# Nanobody mutations against a Lysinibacillus DUF1659 protein

The target was a DUF1659 domain-containing protein from Lysinibacillus.

Target sequence: MANENFLHATLRLKYVEGYNEQNEPTFTTKSYRNIAKTHSVEDLVAVAQGMASLSSQALAGIEKQETSELT

Starting nanobody, numbered sequentially along the chain: QVQLVESGGGLVQPGGSLRLSCVASGFTSGVANMNWFRQAPGKEREFVAGVLWLTGITYYADSVKGRFTVSRDDAKNTVYLQMNSLKPEDTGVYYCKRDSVPDDDYLWGQGTQVTVSS

In silico complex, binder last:
């Protein structure tokens, strides 16, 4: 029998950094490690949008990366 | 499976208009950005226009600014490219591309041919 044990999660916010010579957007990412397992997707999106409202850069994406071990 | 299908291409006279559609199917995931690229014979794909999903901000290559408009219909999972005042230089295969986070997770459509000639 295999088990999955959660280890940690990281929330990544992708922002528009600028535009290249072809006017295609370029991006930068800010990462927030040690996100608790218990947060809903709705809570994480709300936090990300709140943090983005403080930035002059436009928010382009939100990612949650979870890491687990399999035993 | 998530798929992108472009449609709406065809043959049009210079000065004419076309509207391309890109329909995403099997797509229920979170935020993604949608872009249009084109490729003329013997050339590399070049960026045309796009839209950020979260904000709705649109952006355009200088060669199409003022002539092309990106829009979307979230209920239909569809992104549109309205192409006005078409020029022979706009001829090529038009692709839609879905970007996500992380940046290297791309999905391309199969393309639709646009030919502008008299």
């Amino acid at each position: 029998m295999a088990n999955e044990n959660f280890l940690h999660a990281t929330l990544r916010l992708k922002y528009v950094e600028g535009y290249n010579e072809q006017n295609e957007p370029t991006f930068t990412t800010k990462s927030y490690r040690n996100i608790a397992k218990t947060h809903s997707v709705e809570d994480l999106v709300a936090v990300a949008q709140g943090m983005a409202s403080l930035s002059s850069q436009a928010l382009a994406g939100i990612e949650k990366q979870e890491t687990s071990e399999l035993t | 499976q998530v798929q992108l299908v472009e449609s709406g291409g065809g043959l049009v006279q210079p000065g004419g208009s076309l509207r391309l559609s890109c329909v995403a199917s099997g797509f229920t995931s979170g935020v993604a950005n949608m872009n249009w690229f084109r490729q003329a014979p013997g050339k590399e794909r070049e960026f045309v226009a796009g839209v950020l999903w979260l904000t709705g901000i649109t952006y355009y290559a200088d060669s199409v600014k003022g002539r092309f408009t990106v829009s979307r219909d979230d209920a239909k999972n569809t992104v549109y490219l309205q192409m006005n005042s078409l020029k022979p230089e706009d001829t090529g295969v038009y692709y839609c591309k879905r970007d996500s986070v992380p940046d290297d997770d791309y999905l391309w459509g199969q393309g639709t041919q646009v030919t502008v000639s008299s």

Nothing was tested at the bench: all structures and effects on binding are model predictions.

Variant 1 combined V31L in the nanobody's CDR1 with L52G and I57V in CDR2. Val31 had no steady contact, Leu52 grazed target Val16, Phe27, Ala58 and Ala60, and Ile57 grazed target Tyr19 and Ala58. Predicted affinity after these mutations was reduced, and the starting design remained the current lead. No reliable pose emerged, and no single mutation could be blamed.

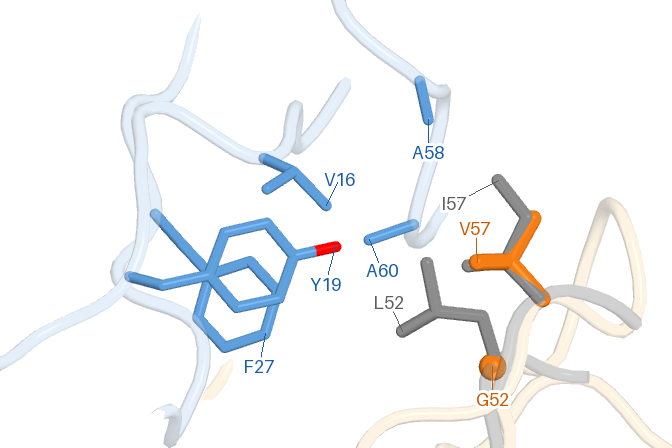
L52G and I57V overlaid on the earlier pose near target Val16, Phe27 and Tyr19, with old side chains gray, new ones orange and target residues blue. In every panel, a dashed line is a polar contact in that particular model; a bond that most other predictions lack is treated as absent in the text.

Variant 2 made A32L in CDR1, where alanine had no steady contact. Given A32L, the model expected greatly improved binding, and this became the current lead. Leu32 packed against target Lys14, Phe27 and Ala60, probably covering nonpolar surface that alanine could not reach. Among nearby shifts, binder Leu52 settled against target Val16 and binder Asp104 paired with target Lys14, while binder Asn33 lost its hydrogen bond to the target Ala60 backbone.

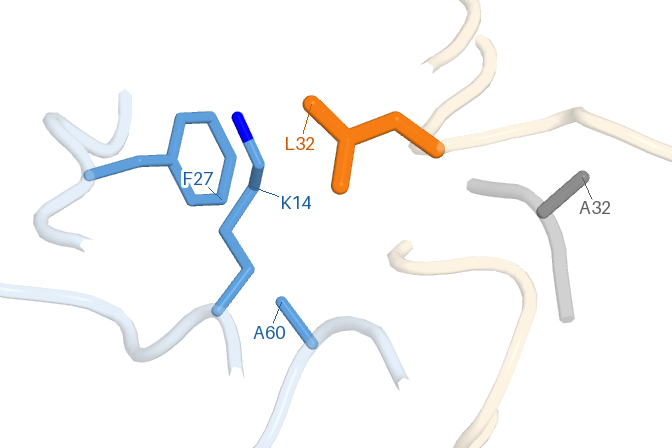
A32L with target Lys14, Phe27 and Ala60.

Variant 3 made P102F in CDR3, where proline brushed target Glu63. In the model, this mutant looked like a wash, and it was not kept. Phe102 packed against Glu63, but binder Val101 and Leu54 lost some packing, which may have cancelled any gain.

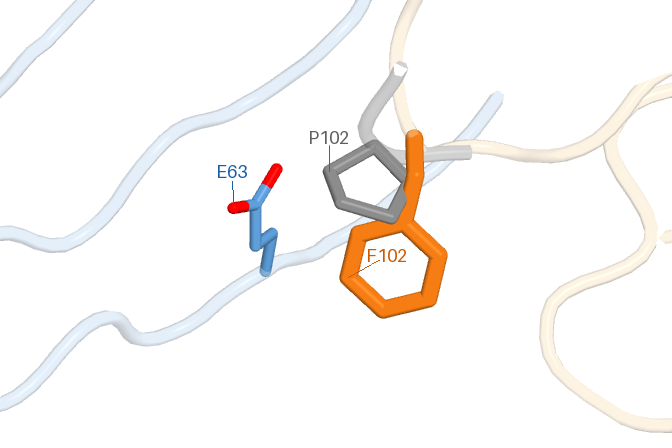
P102F with target Glu63.

Variant 4 made T58A at a CDR2 position with no steady contact. The model estimated that T58A did not appreciably change binding, so Thr58 stayed. Alanine made no steady contact either, suggesting that this side chain mattered little.

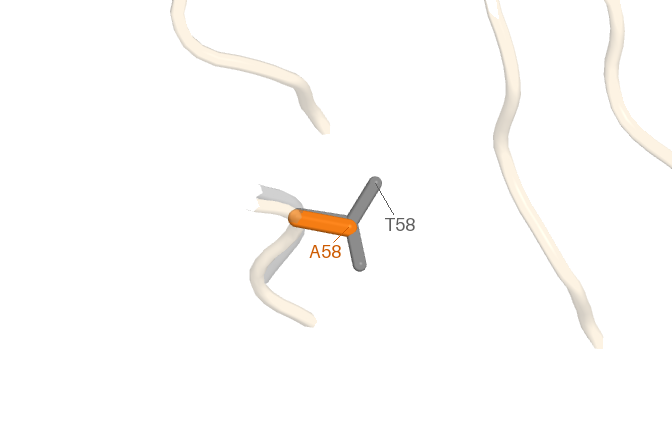
T58A, with no target residue close enough to draw.

Variant 5 tried L52P, replacing a leucine that packed against target Val16, Phe27 and Ala60. Binding dropped sharply, per the model, and Leu52 stayed. The complex could not be placed with confidence. Proline probably both withdrew hydrophobic packing and constrained the CDR2 backbone.

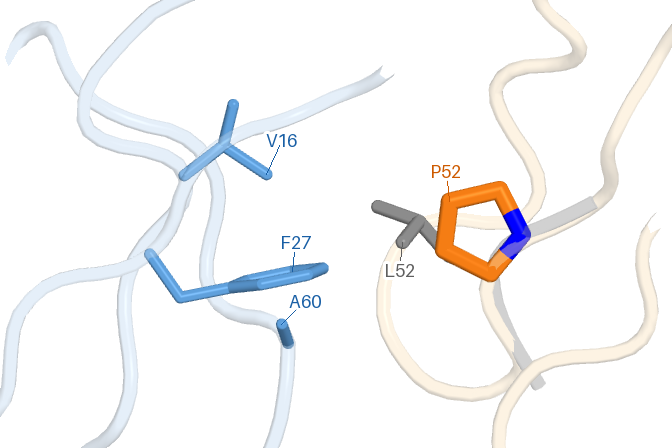
L52P overlaid on the earlier pose, with target Val16, Phe27 and Ala60.

Variant 6 combined L32Y, L52M and D104E. The two leucines shared target Phe27 and Ala60, and Asp104 in CDR3 formed a salt bridge with target Lys14. Predicted affinity afterward was greatly reduced, and the set was dropped. No dependable pose was found. Each replacement was larger or longer, so crowding was plausible, but their effects could not be separated.

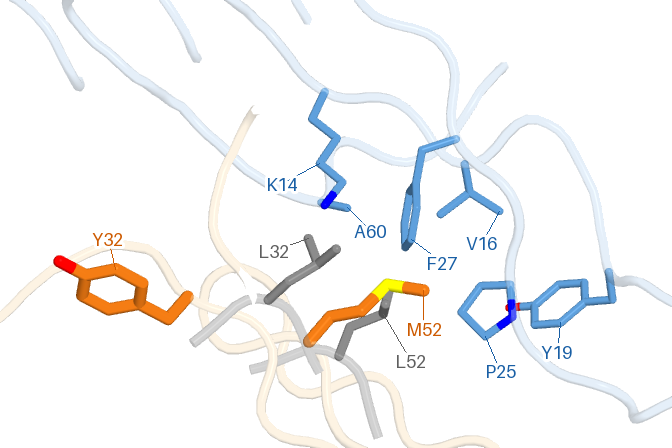
L52M and L32Y with target residues including Lys14, Val16, Phe27 and Ala60.

Variant 7 made T55A in CDR2, where threonine lightly touched target Leu59. Given T55A, the model expected improved binding, and this became the current lead, retaining A32L. Ala55 grazed target Ala58 and Leu59, while binder Val101 traded some packing and gained a backbone hydrogen bond to target Lys14. A smaller, nonpolar side chain may have seated better against this target loop, though such light contacts explained little.

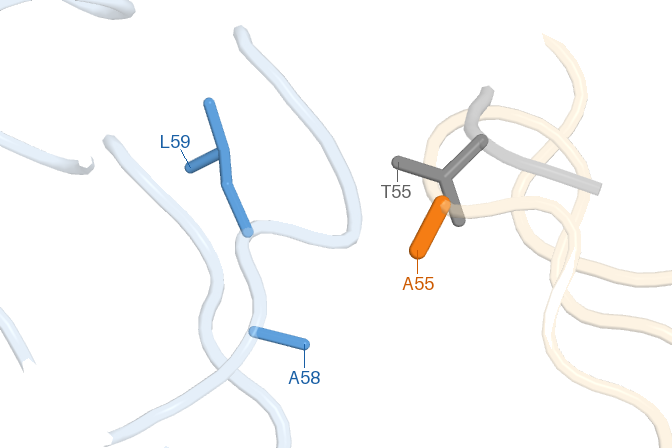
T55A with target Ala58 and Leu59.

Variant 8 made P102R, replacing a proline that now packed against target Glu63. This mutant looked like a wash in the prediction, and Pro102 stayed. Despite its complementary charge, arginine only skimmed Glu63 and formed no salt bridge.

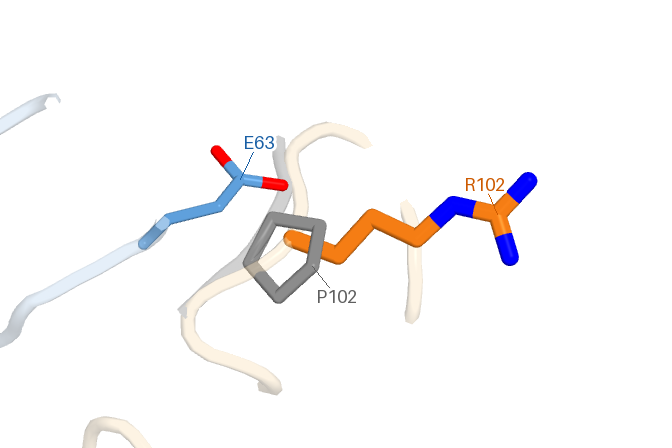
P102R with target Glu63.

Variant 9 made Y59H in CDR2, where tyrosine packed against target Tyr19 and Pro25. The model estimated that Y59H greatly diminished binding, and it was set aside. The pose became uncertain. Histidine's smaller, more polar ring was probably a poor substitute against those two target rings.

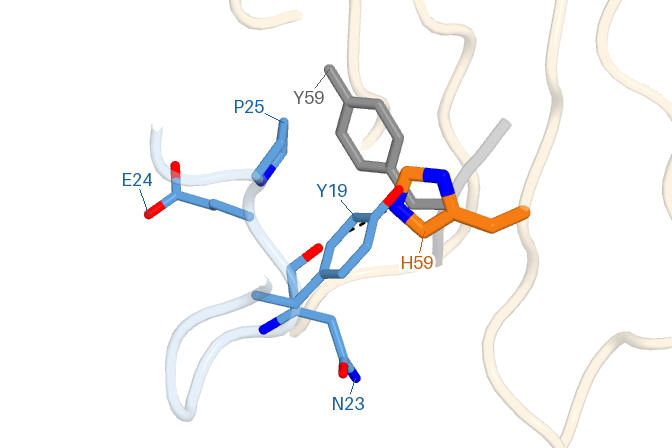
Y59H with target Tyr19, Asn23, Glu24 and Pro25.

Variant 10 tried L52G, L54R and D103Y together. Leu52 packed against target Val16, Pro25 and Phe27, Leu54 in CDR2 against target Leu59 and Ala60, and Asp103 in CDR3 paired with target Lys14. Binding fell steeply, per the model, and none was kept. No convincing pose remained. Removing hydrophobic packing and a salt bridge at once probably cost too much, though each mutation's share was unknown.

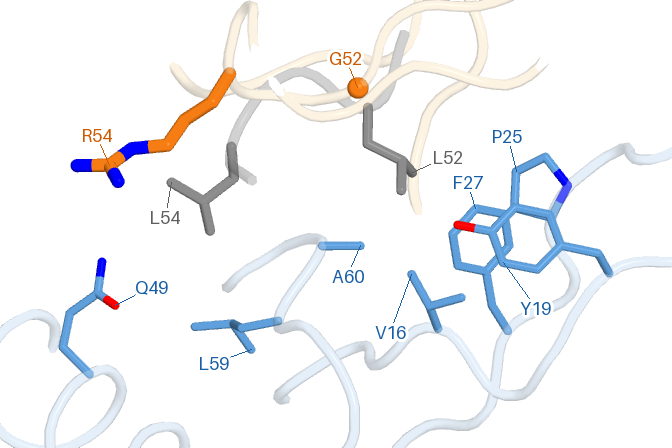
L54R and L52G overlaid on the earlier pose, with target residues including Val16, Phe27, Leu59 and Ala60.

Variant 11 made L32Y alone, replacing the leucine against target Lys14, Phe27 and Ala60. Predicted affinity after L32Y was greatly reduced, so Leu32 stayed. Tyr32 left that patch and merely grazed target Ile62, while binder Val101 lost its backbone hydrogen bond. The site apparently accommodated a branched aliphatic side chain but not a bulky phenol.

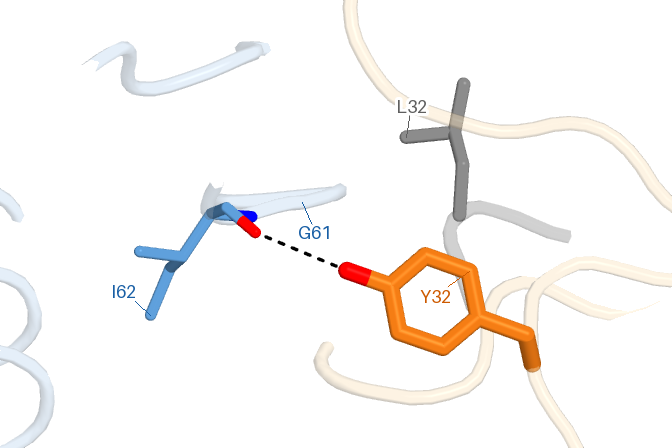
L32Y with the old binder overlaid on the new pose, near target Gly61 and Ile62.

Variant 12 made A55G, removing the methyl group that brushed target Ala58 and Leu59. Given A55G, the model expected greatly diminished binding, and Ala55 stayed. Glycine made no steady contact. So small a loss hardly explained so large an effect; added flexibility in CDR2 may have contributed.

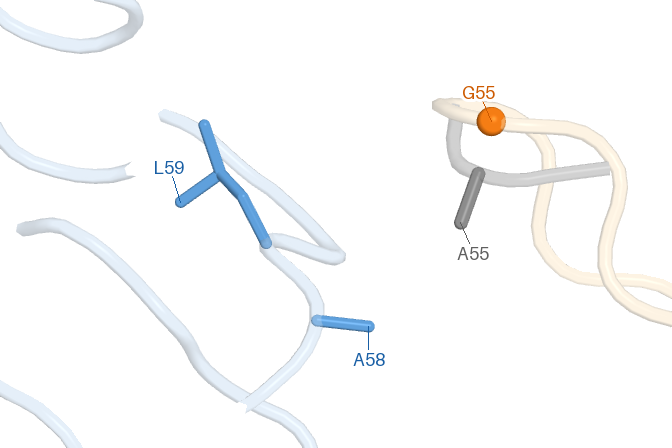
A55G with target Ala58 and Leu59.

Variant 13 made P102L at the proline resting on target Glu63. The modelled mutant looked like a wash and was not carried forward. Leucine also packed against Glu63, while binder Val101 lost contact with target Gly61. Position 102 seemed tolerant of very different side chains.

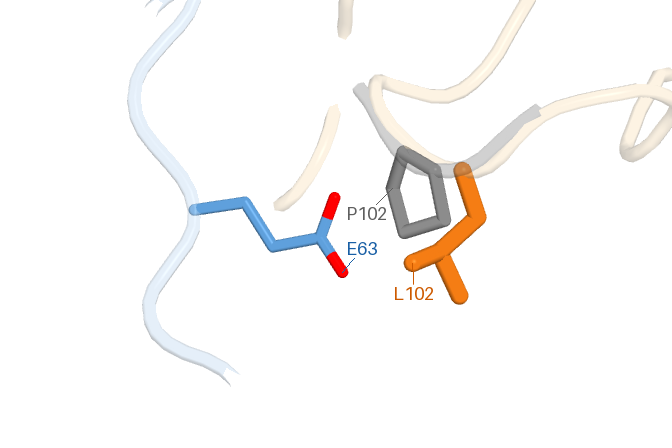
P102L with target Glu63.

Variant 14 made Y59F, removing the hydroxyl from the ring against target Tyr19 and Pro25. The model estimated that Y59F diminished binding, so Tyr59 stayed. Phenylalanine preserved that packing, but binder Val101 lost its hydrogen bond to target Lys14 and its contact with target Gly61. The hydroxyl may have helped set the pose, although no hydrogen bond of its own was evident.

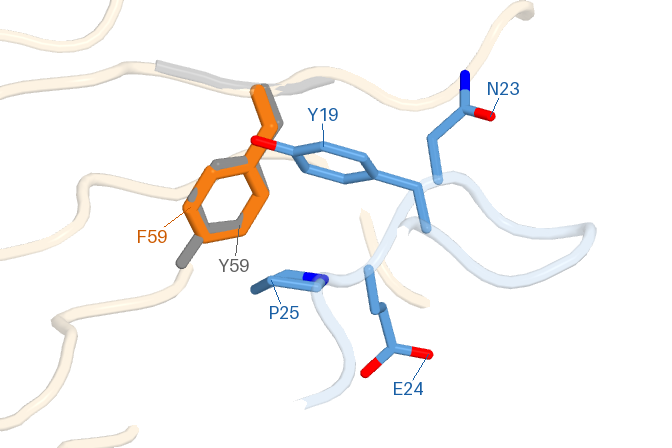
Y59F with target Tyr19, Asn23, Glu24 and Pro25.

Variant 15 tried N33L, V101F and P102R together. Asn33 in CDR1 grazed target Pro25 and Phe27, Val101 in CDR3 lay against target Gly61 and hydrogen-bonded through its backbone to target Lys14, and Pro102 rested on target Glu63. Binding rose, per the model, and all three entered the current lead. Leu33 packed against Phe27, while Phe101 kept the hydrogen bond and spread across target Arg12, Lys14, Gly61, Ile62 and Glu63. Arg102 now formed a salt bridge with Glu63, though binder Leu52 lost contact with target Val16. Broader packing probably helped, but no mutation could take sole credit, and P102R alone had been neutral.

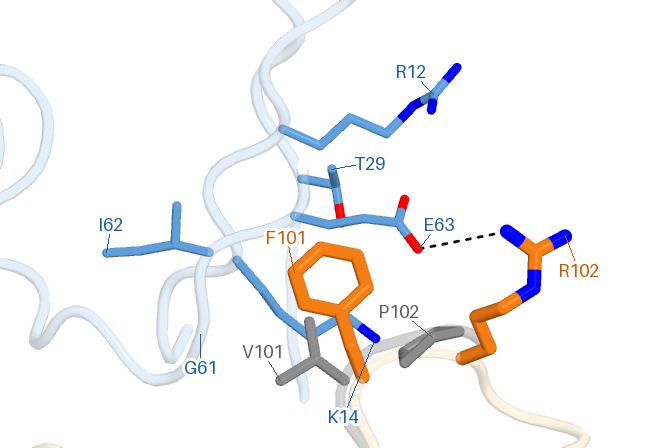
V101F and P102R with target residues including Arg12, Lys14, Gly61, Ile62 and Glu63.

Variant 16 made L54R, replacing the leucine against target Leu59 and Ala60. Predicted affinity after L54R was reduced, and it was dropped. Arginine packed against target Ile62 instead, suggesting that a long, charged side chain did not suit leucine's nonpolar site.

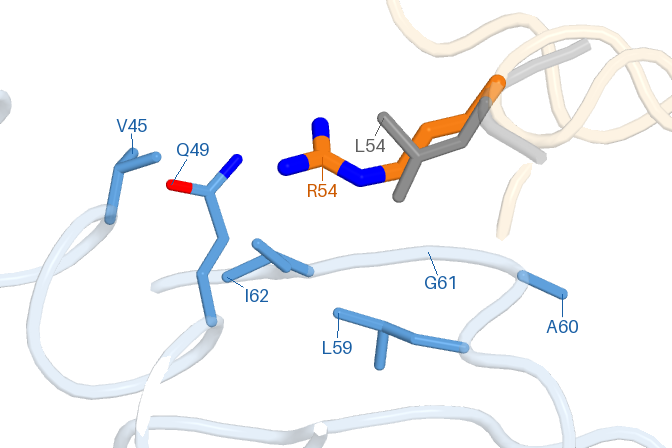
L54R with target residues including Leu59, Ala60 and Ile62.

Variant 17 made L54N at the same contact with target Leu59 and Ala60. Given L54N, the model expected diminished binding, so Leu54 stayed. Asparagine only brushed Ala60. Since it is close to leucine in size, the likely problem was its polarity.

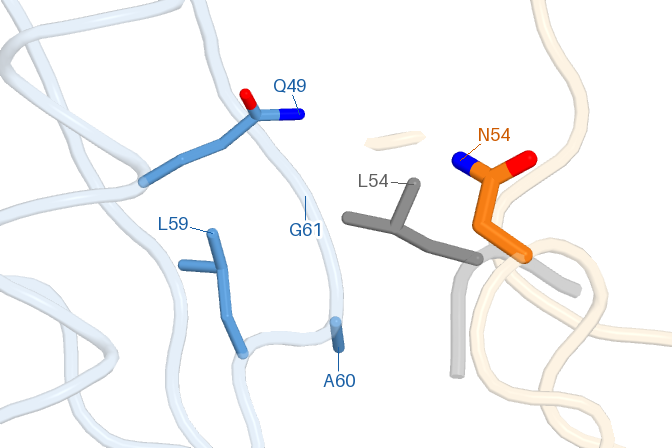
L54N with target Gln49, Leu59, Ala60 and Gly61.

Variant 18 made Y59A, removing the ring that lay against target Tyr19 and Pro25. In the model, this mutant looked like a large step backward, and Tyr59 stayed. No trustworthy pose was obtained, consistent with the ring anchoring this part of the interface.

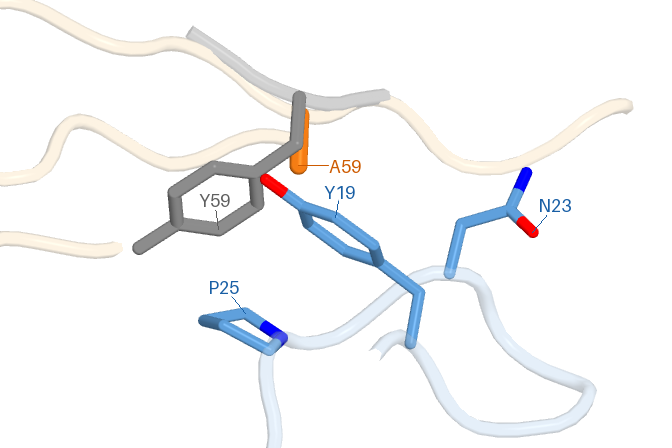
Y59A overlaid on the earlier pose, with target Tyr19, Asn23 and Pro25.

The best design was variant 15, carrying A32L, N33L, T55A, V101F and P102R. It had a confidently modelled interface and was predicted to bind far better than the starting nanobody.

Final sequence: QVQLVESGGGLVQPGGSLRLSCVASGFTSGVLLMNWFRQAPGKEREFVAGVLWLAGITYYADSVKGRFTVSRDDAKNTVYLQMNSLKPEDTGVYYCKRDSFRDDDYLWGQGTQVTVSS

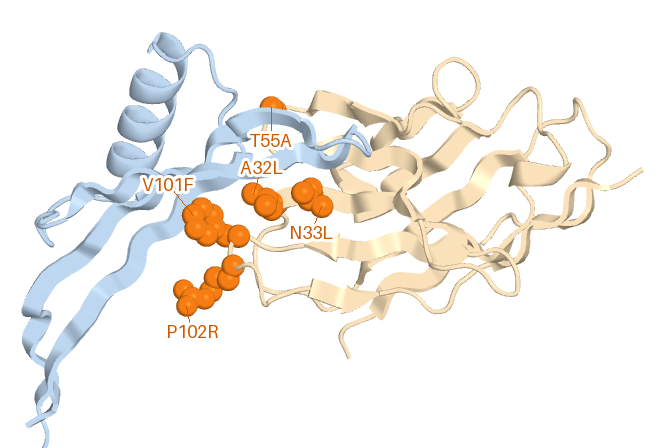
The final complex, with the target pale blue, the binder pale orange and side chains that differ from the start as orange spheres.

For this target, the predictions favored well-fitted hydrophobic side chains against its strands. Binder Leu32, against target Lys14, Phe27 and Ala60, gave the largest gain, and Leu33 and Leu52 joined it around Phe27. Binder position 54 favored leucine against target Leu59 and Ala60, and position 55 favored alanine over threonine or glycine. Position 59 favored tyrosine against target Tyr19 and Pro25, with even phenylalanine falling short.

In CDR3, the favored design laid Phe101 across target Arg12, Lys14 and Gly61 to Glu63, with Asp103 pairing with Lys14 and Arg102 with Glu63, although position 102 was permissive. The framework also took part, without being tested: binder Phe47 packed against target Glu24, and binder Asp62 and the Tyr60 backbone hydrogen-bonded to target Asn23. The predictions argued against tyrosine at binder position 32, proline at 52, polar or charged residues at 54, glycine at 55 and, especially, smaller side chains at 59.